Biochemist: The target is a bacterial ThiS family protein, with this sequence: MRINLKSNYLLLGSINIDSIDLDVAEITLKELVRIISNRSTTSASLEYLNSDGTKLQPVFEVHVNGRILDLCENGVDTVLRDRDTVDFYLEPPYGG

The starting design is a 90-residue minibinder: SKSPVEIMKDRADEALEVWKTKDPEGAEDLEKIKDNLLEYYKDSPFARDVERLGRFFDALLNAKDEEEAKFYKNVVKVYAETILVKMKAQ

Co-folded model of the target and the binder:
Amino acid sequence: MRINLKSNYLLLGSINIDSIDLDVAEITLKELVRIISNRSTTSASLEYLNSDGTKLQPVFEVHVNGRILDLCENGVDTVLRDRDTVDFYLEPPYGG
Amino acid sequence: SKSPVEIMKDRADEALEVWKTKDPEGAEDLEKIKDNLLEYYKDSPFARDVERLGRFFDALLNAKDEEEAKFYKNVVKVYAETILVKMKAQ
Repeated sequence: MRINLKSNYLLLGSINIDSIDLDVAEITLKELVRIISNRSTTSASLEYLNSDGTKLQPVFEVHVNGRILDLCENGVDTVLRDRDTVDFYLEPPYGG
Repeated sequence: SKSPVEIMKDRADEALEVWKTKDPEGAEDLEKIKDNLLEYYKDSPFARDVERLGRFFDALLNAKDEEEAKFYKNVVKVYAETILVKMKAQ
């Protein structure tokens, strides 16, 4: 399968990454972010998930096919299929 | 009034001074990345990016423990490198 990617940071160690090819027919967002973390070529690998693997860390704003993840019923268990688009943005926390 | 890059530099210097005694190797790594970014900084097209980086440094300064600090050190590193790559590509 191919997932289309967009980001405001060095996703997979490059500003020019626009897709990832996976040797499966479907994958969850949780599994995708683990693959991205393991394939990162940056000097600092980001930990996308919280300690129990149920949520993204607060700094990540993620959209699936243009829909913000907060509106996706299954959250990080959202199933992705061929040609789905996942947008990743690093956003600073607003809590003071 | 300070520019976005001056604000970012002030936030970075404050955060790294706090963490210098607790994690000198990590603070030194981030200091080198910060200095490299400042050397290449071009005004205006990157002001929003630099403002965001400054807020990530503020998150590092206010980290509650070493685990949170380690996370934000990695976020700062990745985001600063992103800005540097963008600047060098122009």

Where do they meet?

Structural biologist: Mostly along the target's loops. Binder helix 3 lies against target residues L90 to P92, while helix 4 runs from target Q57 and V59, past A44 and L46, to Y9, L10 and I15. All the structures and outcomes here are computed predictions, plausible but unverified by experiment.

Biochemist: Does F56L with E81D weaken or strengthen the binder's grip?

Structural biologist: Neither, the predicted grip is essentially unchanged. In helix 3, F56 spans target V59, L90, E91 and P92, whereas leucine reaches only P92. Position 81, in helix 4, stays marginal, and binder N74 and K77 leave target A44. New polar contacts from binder R52 and R55 to the target's L90–P92 stretch may compensate. The starting design remains the parent.

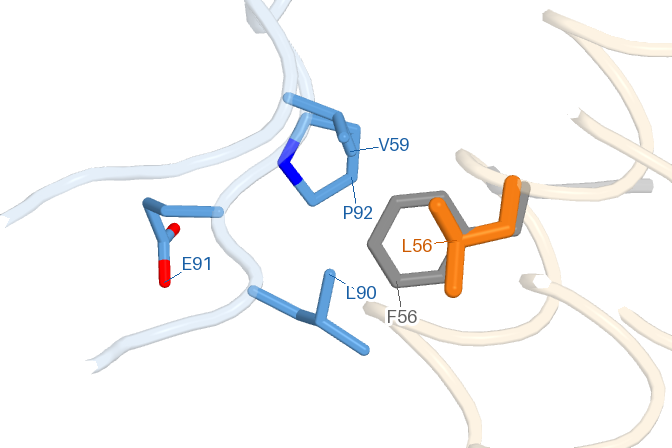
F56L beside target V59, L90, E91 and P92, with the old side chain gray, the new one orange and target residues blue. The close-ups each come from a single predicted structure, whose polar contacts are dashed; a bond that most other predictions lack is treated as absent in the text.

Biochemist: Is the R48P mutant predicted to be the better binder?

Structural biologist: No, it is predicted to be comparable, and is not kept. Proline can disrupt a helix, but this position in helix 3 seems to tolerate it, and neither residue engages the target.

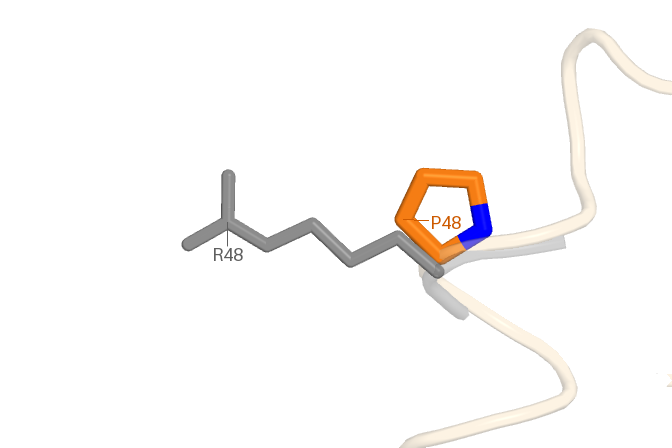
R48P, with no target residue close enough to draw.

Biochemist: Does Y72V outperform the parent?

Structural biologist: No, they perform alike in the model. The tyrosine in helix 4 rests against target V59, and the shorter valine loses that contact. It seems dispensable here, though the parent keeps Y72.

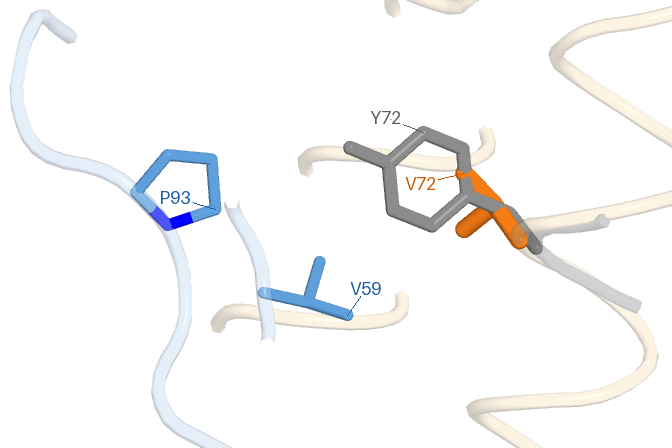
Y72V with target V59 and P93.

Biochemist: What does R52K with E81L do to the grip?

Structural biologist: It is predicted to strengthen it, so this becomes the parent. Lysine preserves arginine's salt bridge to target E91 and its contact with P92. E81 grazes target L10, T42 and S43, and leucine grazes only L10. A nonpolar side chain may suit that leucine neighbor better, but the contacts explain little, and neither mutation can be credited alone.

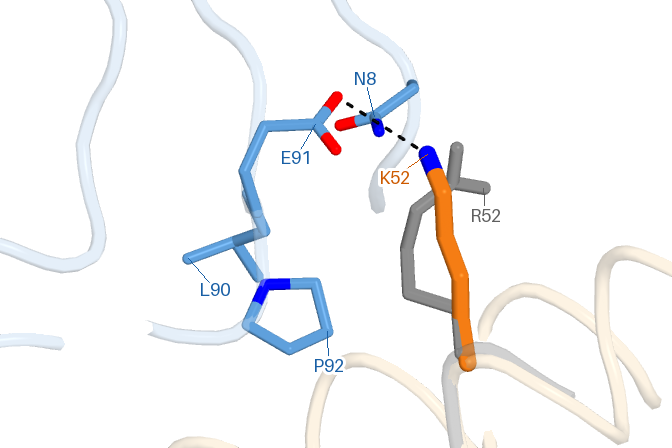
R52K with target N8, L90, E91 and P92.

Biochemist: Is the mutant with P24E, N62R and V85M a better binder?

Structural biologist: Yes, it is predicted to be better, and all three carry forward. Position 24, in helix 2, stays away from the target, and R62, in helix 3, only brushes target G96. In helix 4, M85 meets target L10 and I15 as valine does, and its flexible, nonpolar chain may fit them more fully. Binder Y72 gains target P93, L81 settles against L10, and Y79 trades L90 for Y9, while binder V78 loses Y9. The benefit belongs to the set.

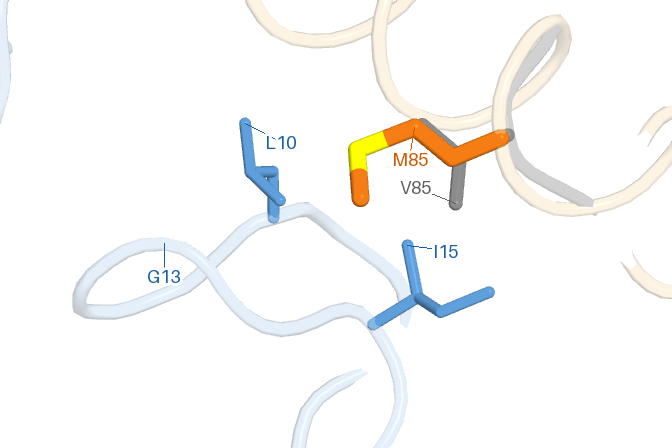
V85M with target L10, G13 and I15.

Biochemist: Does V78L outperform that parent?

Structural biologist: No, their computed binding is alike, so valine stays. In helix 4 it contacts target A44 and L46, and leucine extends to Y9 and L10 too. Binder V75 gains target L46, while F71 loses target F60. This patch seems to accept a larger nonpolar side chain without rewarding it.

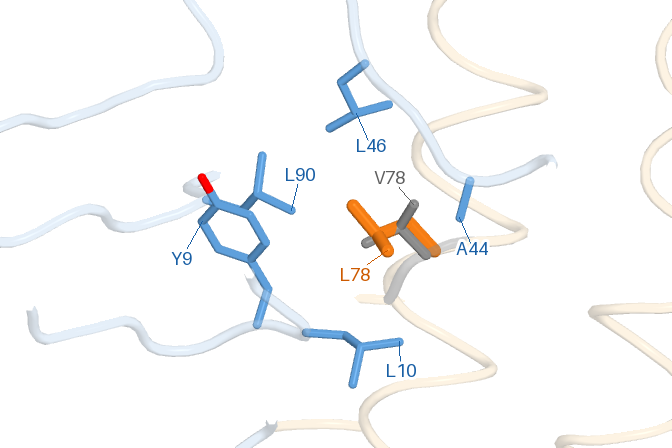
V78L among target Y9, L10, A44, L46 and L90.

Biochemist: Does F71L loosen or tighten the grip?

Structural biologist: It tightens the predicted grip and gives us a new parent. This helix 4 position keeps target Q57 and V59 but gives up F60. Binder A59 now reaches target P93, V75 reaches target V59, and V78 regains target Y9, though Y79 loses it. My inference is that replacing the rigid ring with leucine lets both helices seat better.

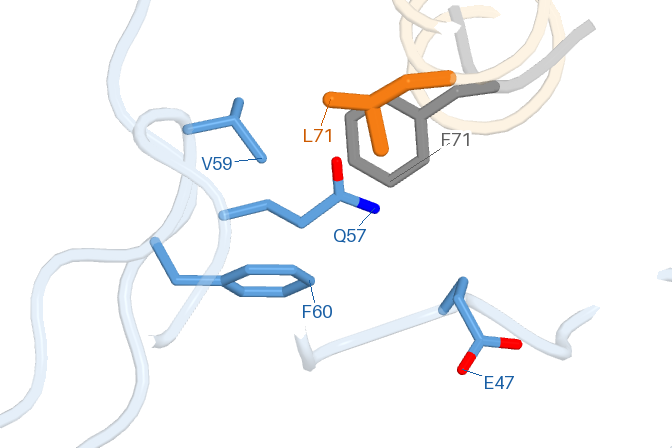
F71L with target E47, Q57, V59 and F60.

Biochemist: Is the combination of K52V, F56Y and T82E predicted to bind better?

Structural biologist: No, far worse, and it is dropped. Valine cannot form the salt bridge to target E91. Y56 adds hydrogen bonds to the backbone of target L90 and E91, but E82, in helix 4, loses threonine's hydrogen bond to the backbone of target L10. Binder A59, L81 and M85 also lose contacts. The missing polar anchors are plausible causes, but the mutations cannot be separated.

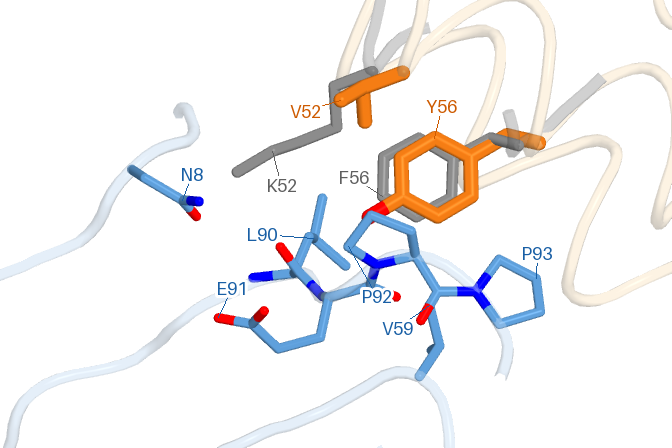
F56Y and K52V with target N8, V59 and L90 through P93.

Biochemist: Does R55L beat the parent?

Structural biologist: No, they are predicted to perform alike, and arginine stays. Either side chain leans from helix 3 onto target P92, which suggests that the contact needs some hydrocarbon and can do without the charge.

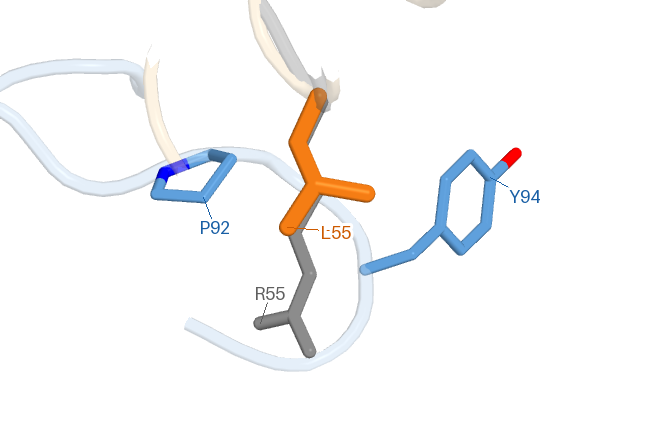
R55L with target P92 and Y94.

Biochemist: Does E67R with L81V weaken or strengthen the grip?

Structural biologist: Neither, the modelled grip is about the same. In helix 4, arginine makes fuller contact with target S51 than glutamate does, while valine draws back from target L10. The parent is unchanged.

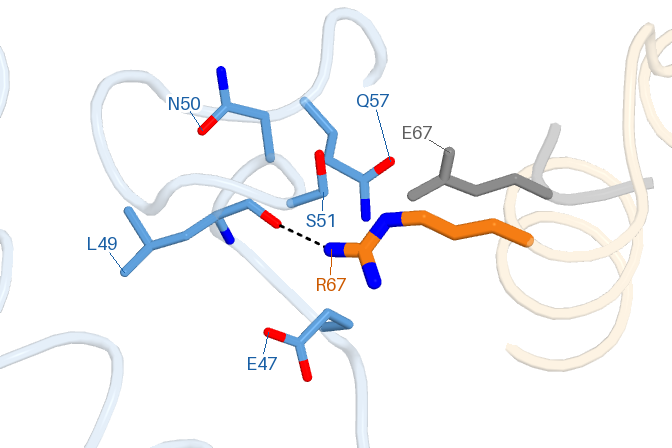
E67R near target E47, L49, N50, S51 and Q57.

Biochemist: Is the mutant with L71F and L81E the better binder?

Structural biologist: No, it is predicted to be worse, and is set aside. The ring adds target E47 and F60, yet binder A59 loses target P93, and V75 loses target V59 and L90. E81 still meets target L10, placing a charge against a nonpolar group. The result fits the earlier preference for L71, though the glutamate may contribute.

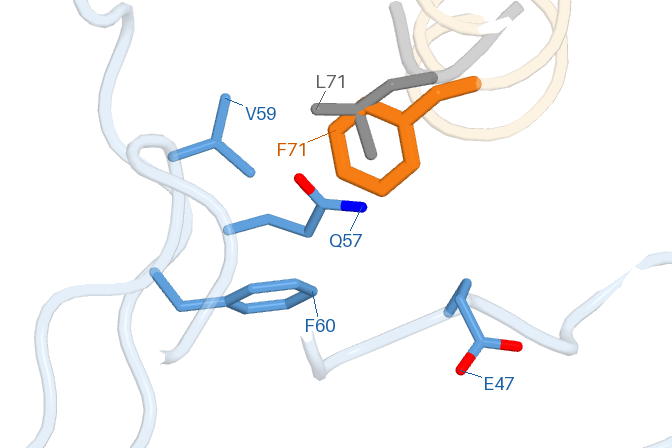
L71F with target E47, Q57, V59 and F60.

Biochemist: Does L81V alone outperform the parent?

Structural biologist: No, the prediction puts them level, and leucine stays. Valine only skims target L10, so close contact there seems optional. This also suggests that E67R is roughly neutral in the earlier pair.

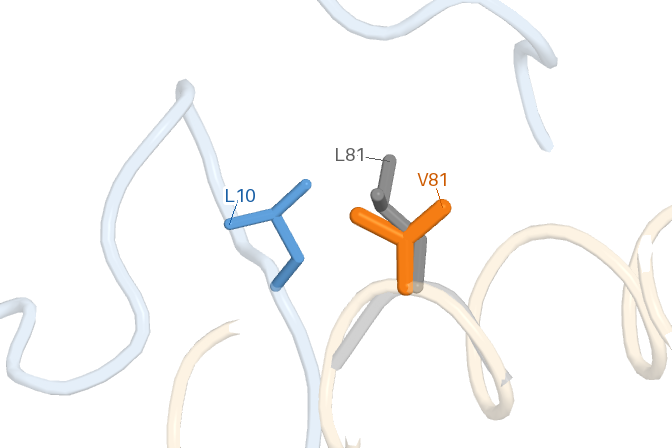
L81V beside target L10.

Biochemist: How does L71F with V78R affect the grip?

Structural biologist: It greatly weakens the predicted grip, so neither is kept. R78 forms hydrogen bonds to target S40 and T42 and to the backbone of L10 and A44, but it brings a charge into a largely nonpolar patch, where shedding water is probably costly. With F71 back, binder A59 and V75 again lose target P93 and V59, and L81 also leaves target L10. The larger drop points toward the arginine, without isolating it.

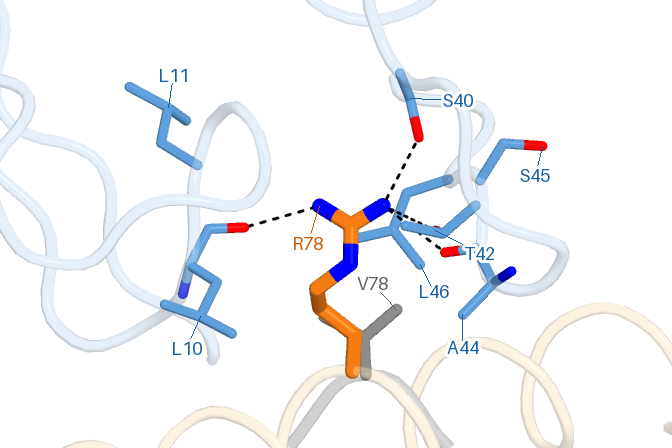
V78R among target L10, L11, S40, T42, A44, S45 and L46.

Biochemist: Do K52R, L71F and M85V together make a better binder?

Structural biologist: No, the predicted binding is worse, and the parent stands. R52 keeps the salt bridge to target E91, F71 keeps target Q57 and V59, and V85 keeps target L10 and I15. The losses lie elsewhere: binder A59 and Y72 leave target P93, and V75 leaves target V59. That resembles the other returns to F71, although all three mutations could matter.

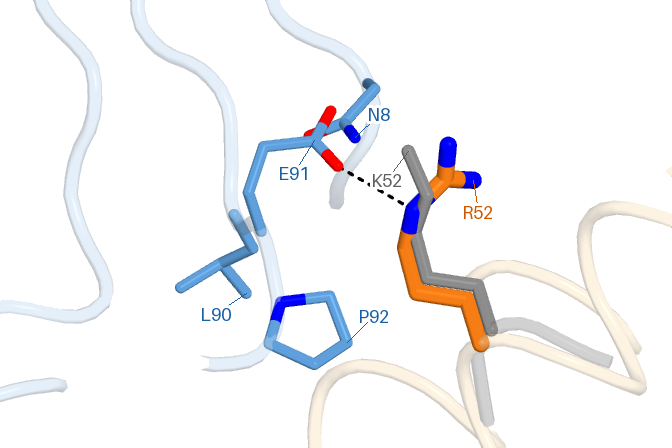
K52R with target N8, L90, E91 and P92.

Biochemist: Does the mutant with L71M, V75S and K86A outperform the parent?

Structural biologist: No, it underperforms in the model and is discarded. All three lie in helix 4. Methionine adds target P58, but the small, polar serine loses target V59, and alanine gives up lysine's glancing contacts with target N8 and I15. Binder F56 also loses target V59, while L81 and M85 lose target L10 and I15, respectively. Thinner nonpolar packing may explain the decline.

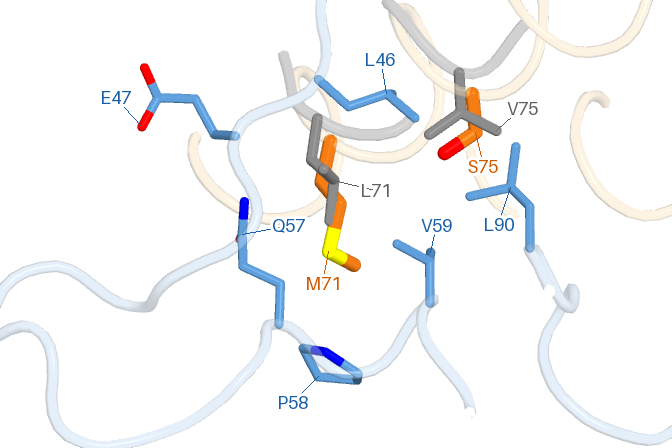
L71M and V75S with target L46, E47, Q57, P58, V59 and L90.

Biochemist: Does E67Q with V75K weaken or strengthen the grip?

Structural biologist: It is predicted to weaken it severely, and the parent stays. The model cannot place this mutant reliably, so its contacts are unknown. In the parent, E67 only brushes target S51, whereas V75 nestles against target V59 and L90. Since position 67 tolerates arginine, I suspect the charged lysine between those nonpolar residues.

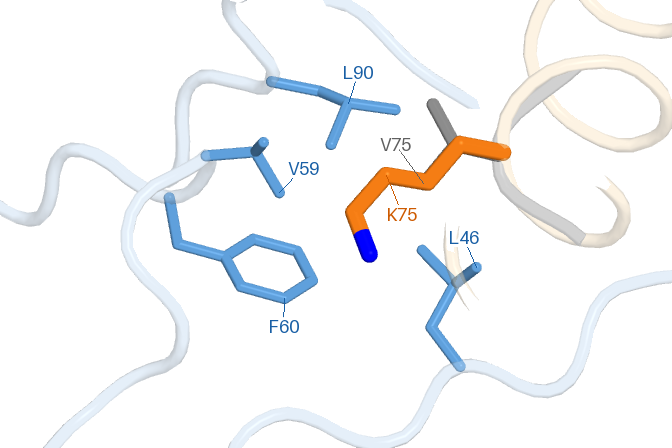
V75K with target L46, V59, F60 and L90.

Biochemist: Is Y79H with K86I predicted to be the better binder?

Structural biologist: No, it is predicted to be worse. In helix 4, histidine loses tyrosine's contact with target N8, and isoleucine loses lysine's light contacts with target N8 and I15. Binder K52 gains a hydrogen bond to the backbone of target L90, apparently too little to compensate. Either mutation could be responsible, and neither is kept.

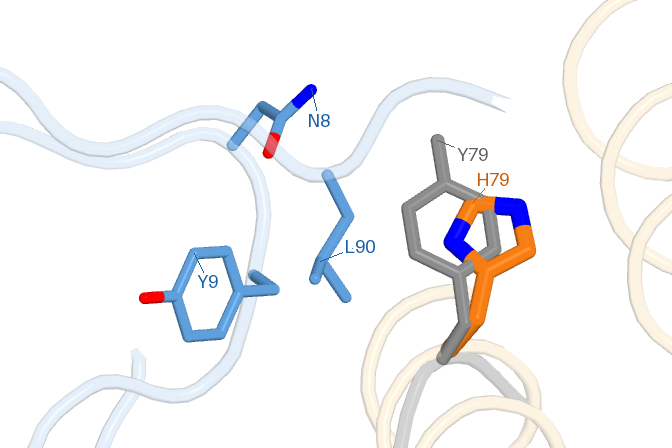
Y79H with target N8, Y9 and L90.

Biochemist: Which design comes out best overall?

Structural biologist: The one carrying P24E, R52K, N62R, F71L, E81L and V85M. It is predicted to bind far better than the start, with a confidently modelled interface. Its sequence is: SKSPVEIMKDRADEALEVWKTKDEEGAEDLEKIKDNLLEYYKDSPFARDVEKLGRFFDALLRAKDEEEAKLYKNVVKVYALTILMKMKAQ

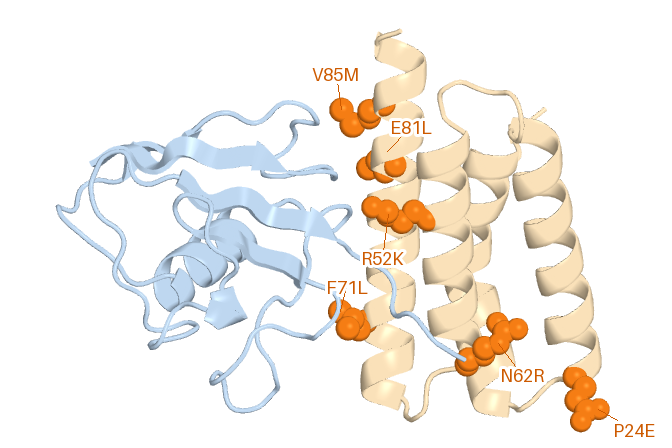
The final complex, with the target pale blue, the binder pale orange and the side chains that differ from the start as orange spheres.

Biochemist: So what does this target want from a binder?

Structural biologist: The predictions favor a mostly nonpolar face with a few polar anchors. On helix 4, that means leucine at 71 against target Q57 and V59, valine at 75 against V59 and L90, and valine or leucine at 78 against A44 and L46. The best design also has Y79 beside target N8, T82 bonded to the backbone of L10, and M85 against L10 and I15. On helix 3, it pairs a positive charge at 52 with target E91 and lays F56 across target V59 and L90 to P92.

Binder positions 48, 55, 67 and 72 tolerate some change, and 81 takes leucine or valine. The predictions argue against phenylalanine at 71 and, less surely because other mutations accompany them, against a polar residue at 75, arginine at 78, or losing the anchors at 52 and 82 together. They favor good seating of both helices over extra contacts from any one side chain.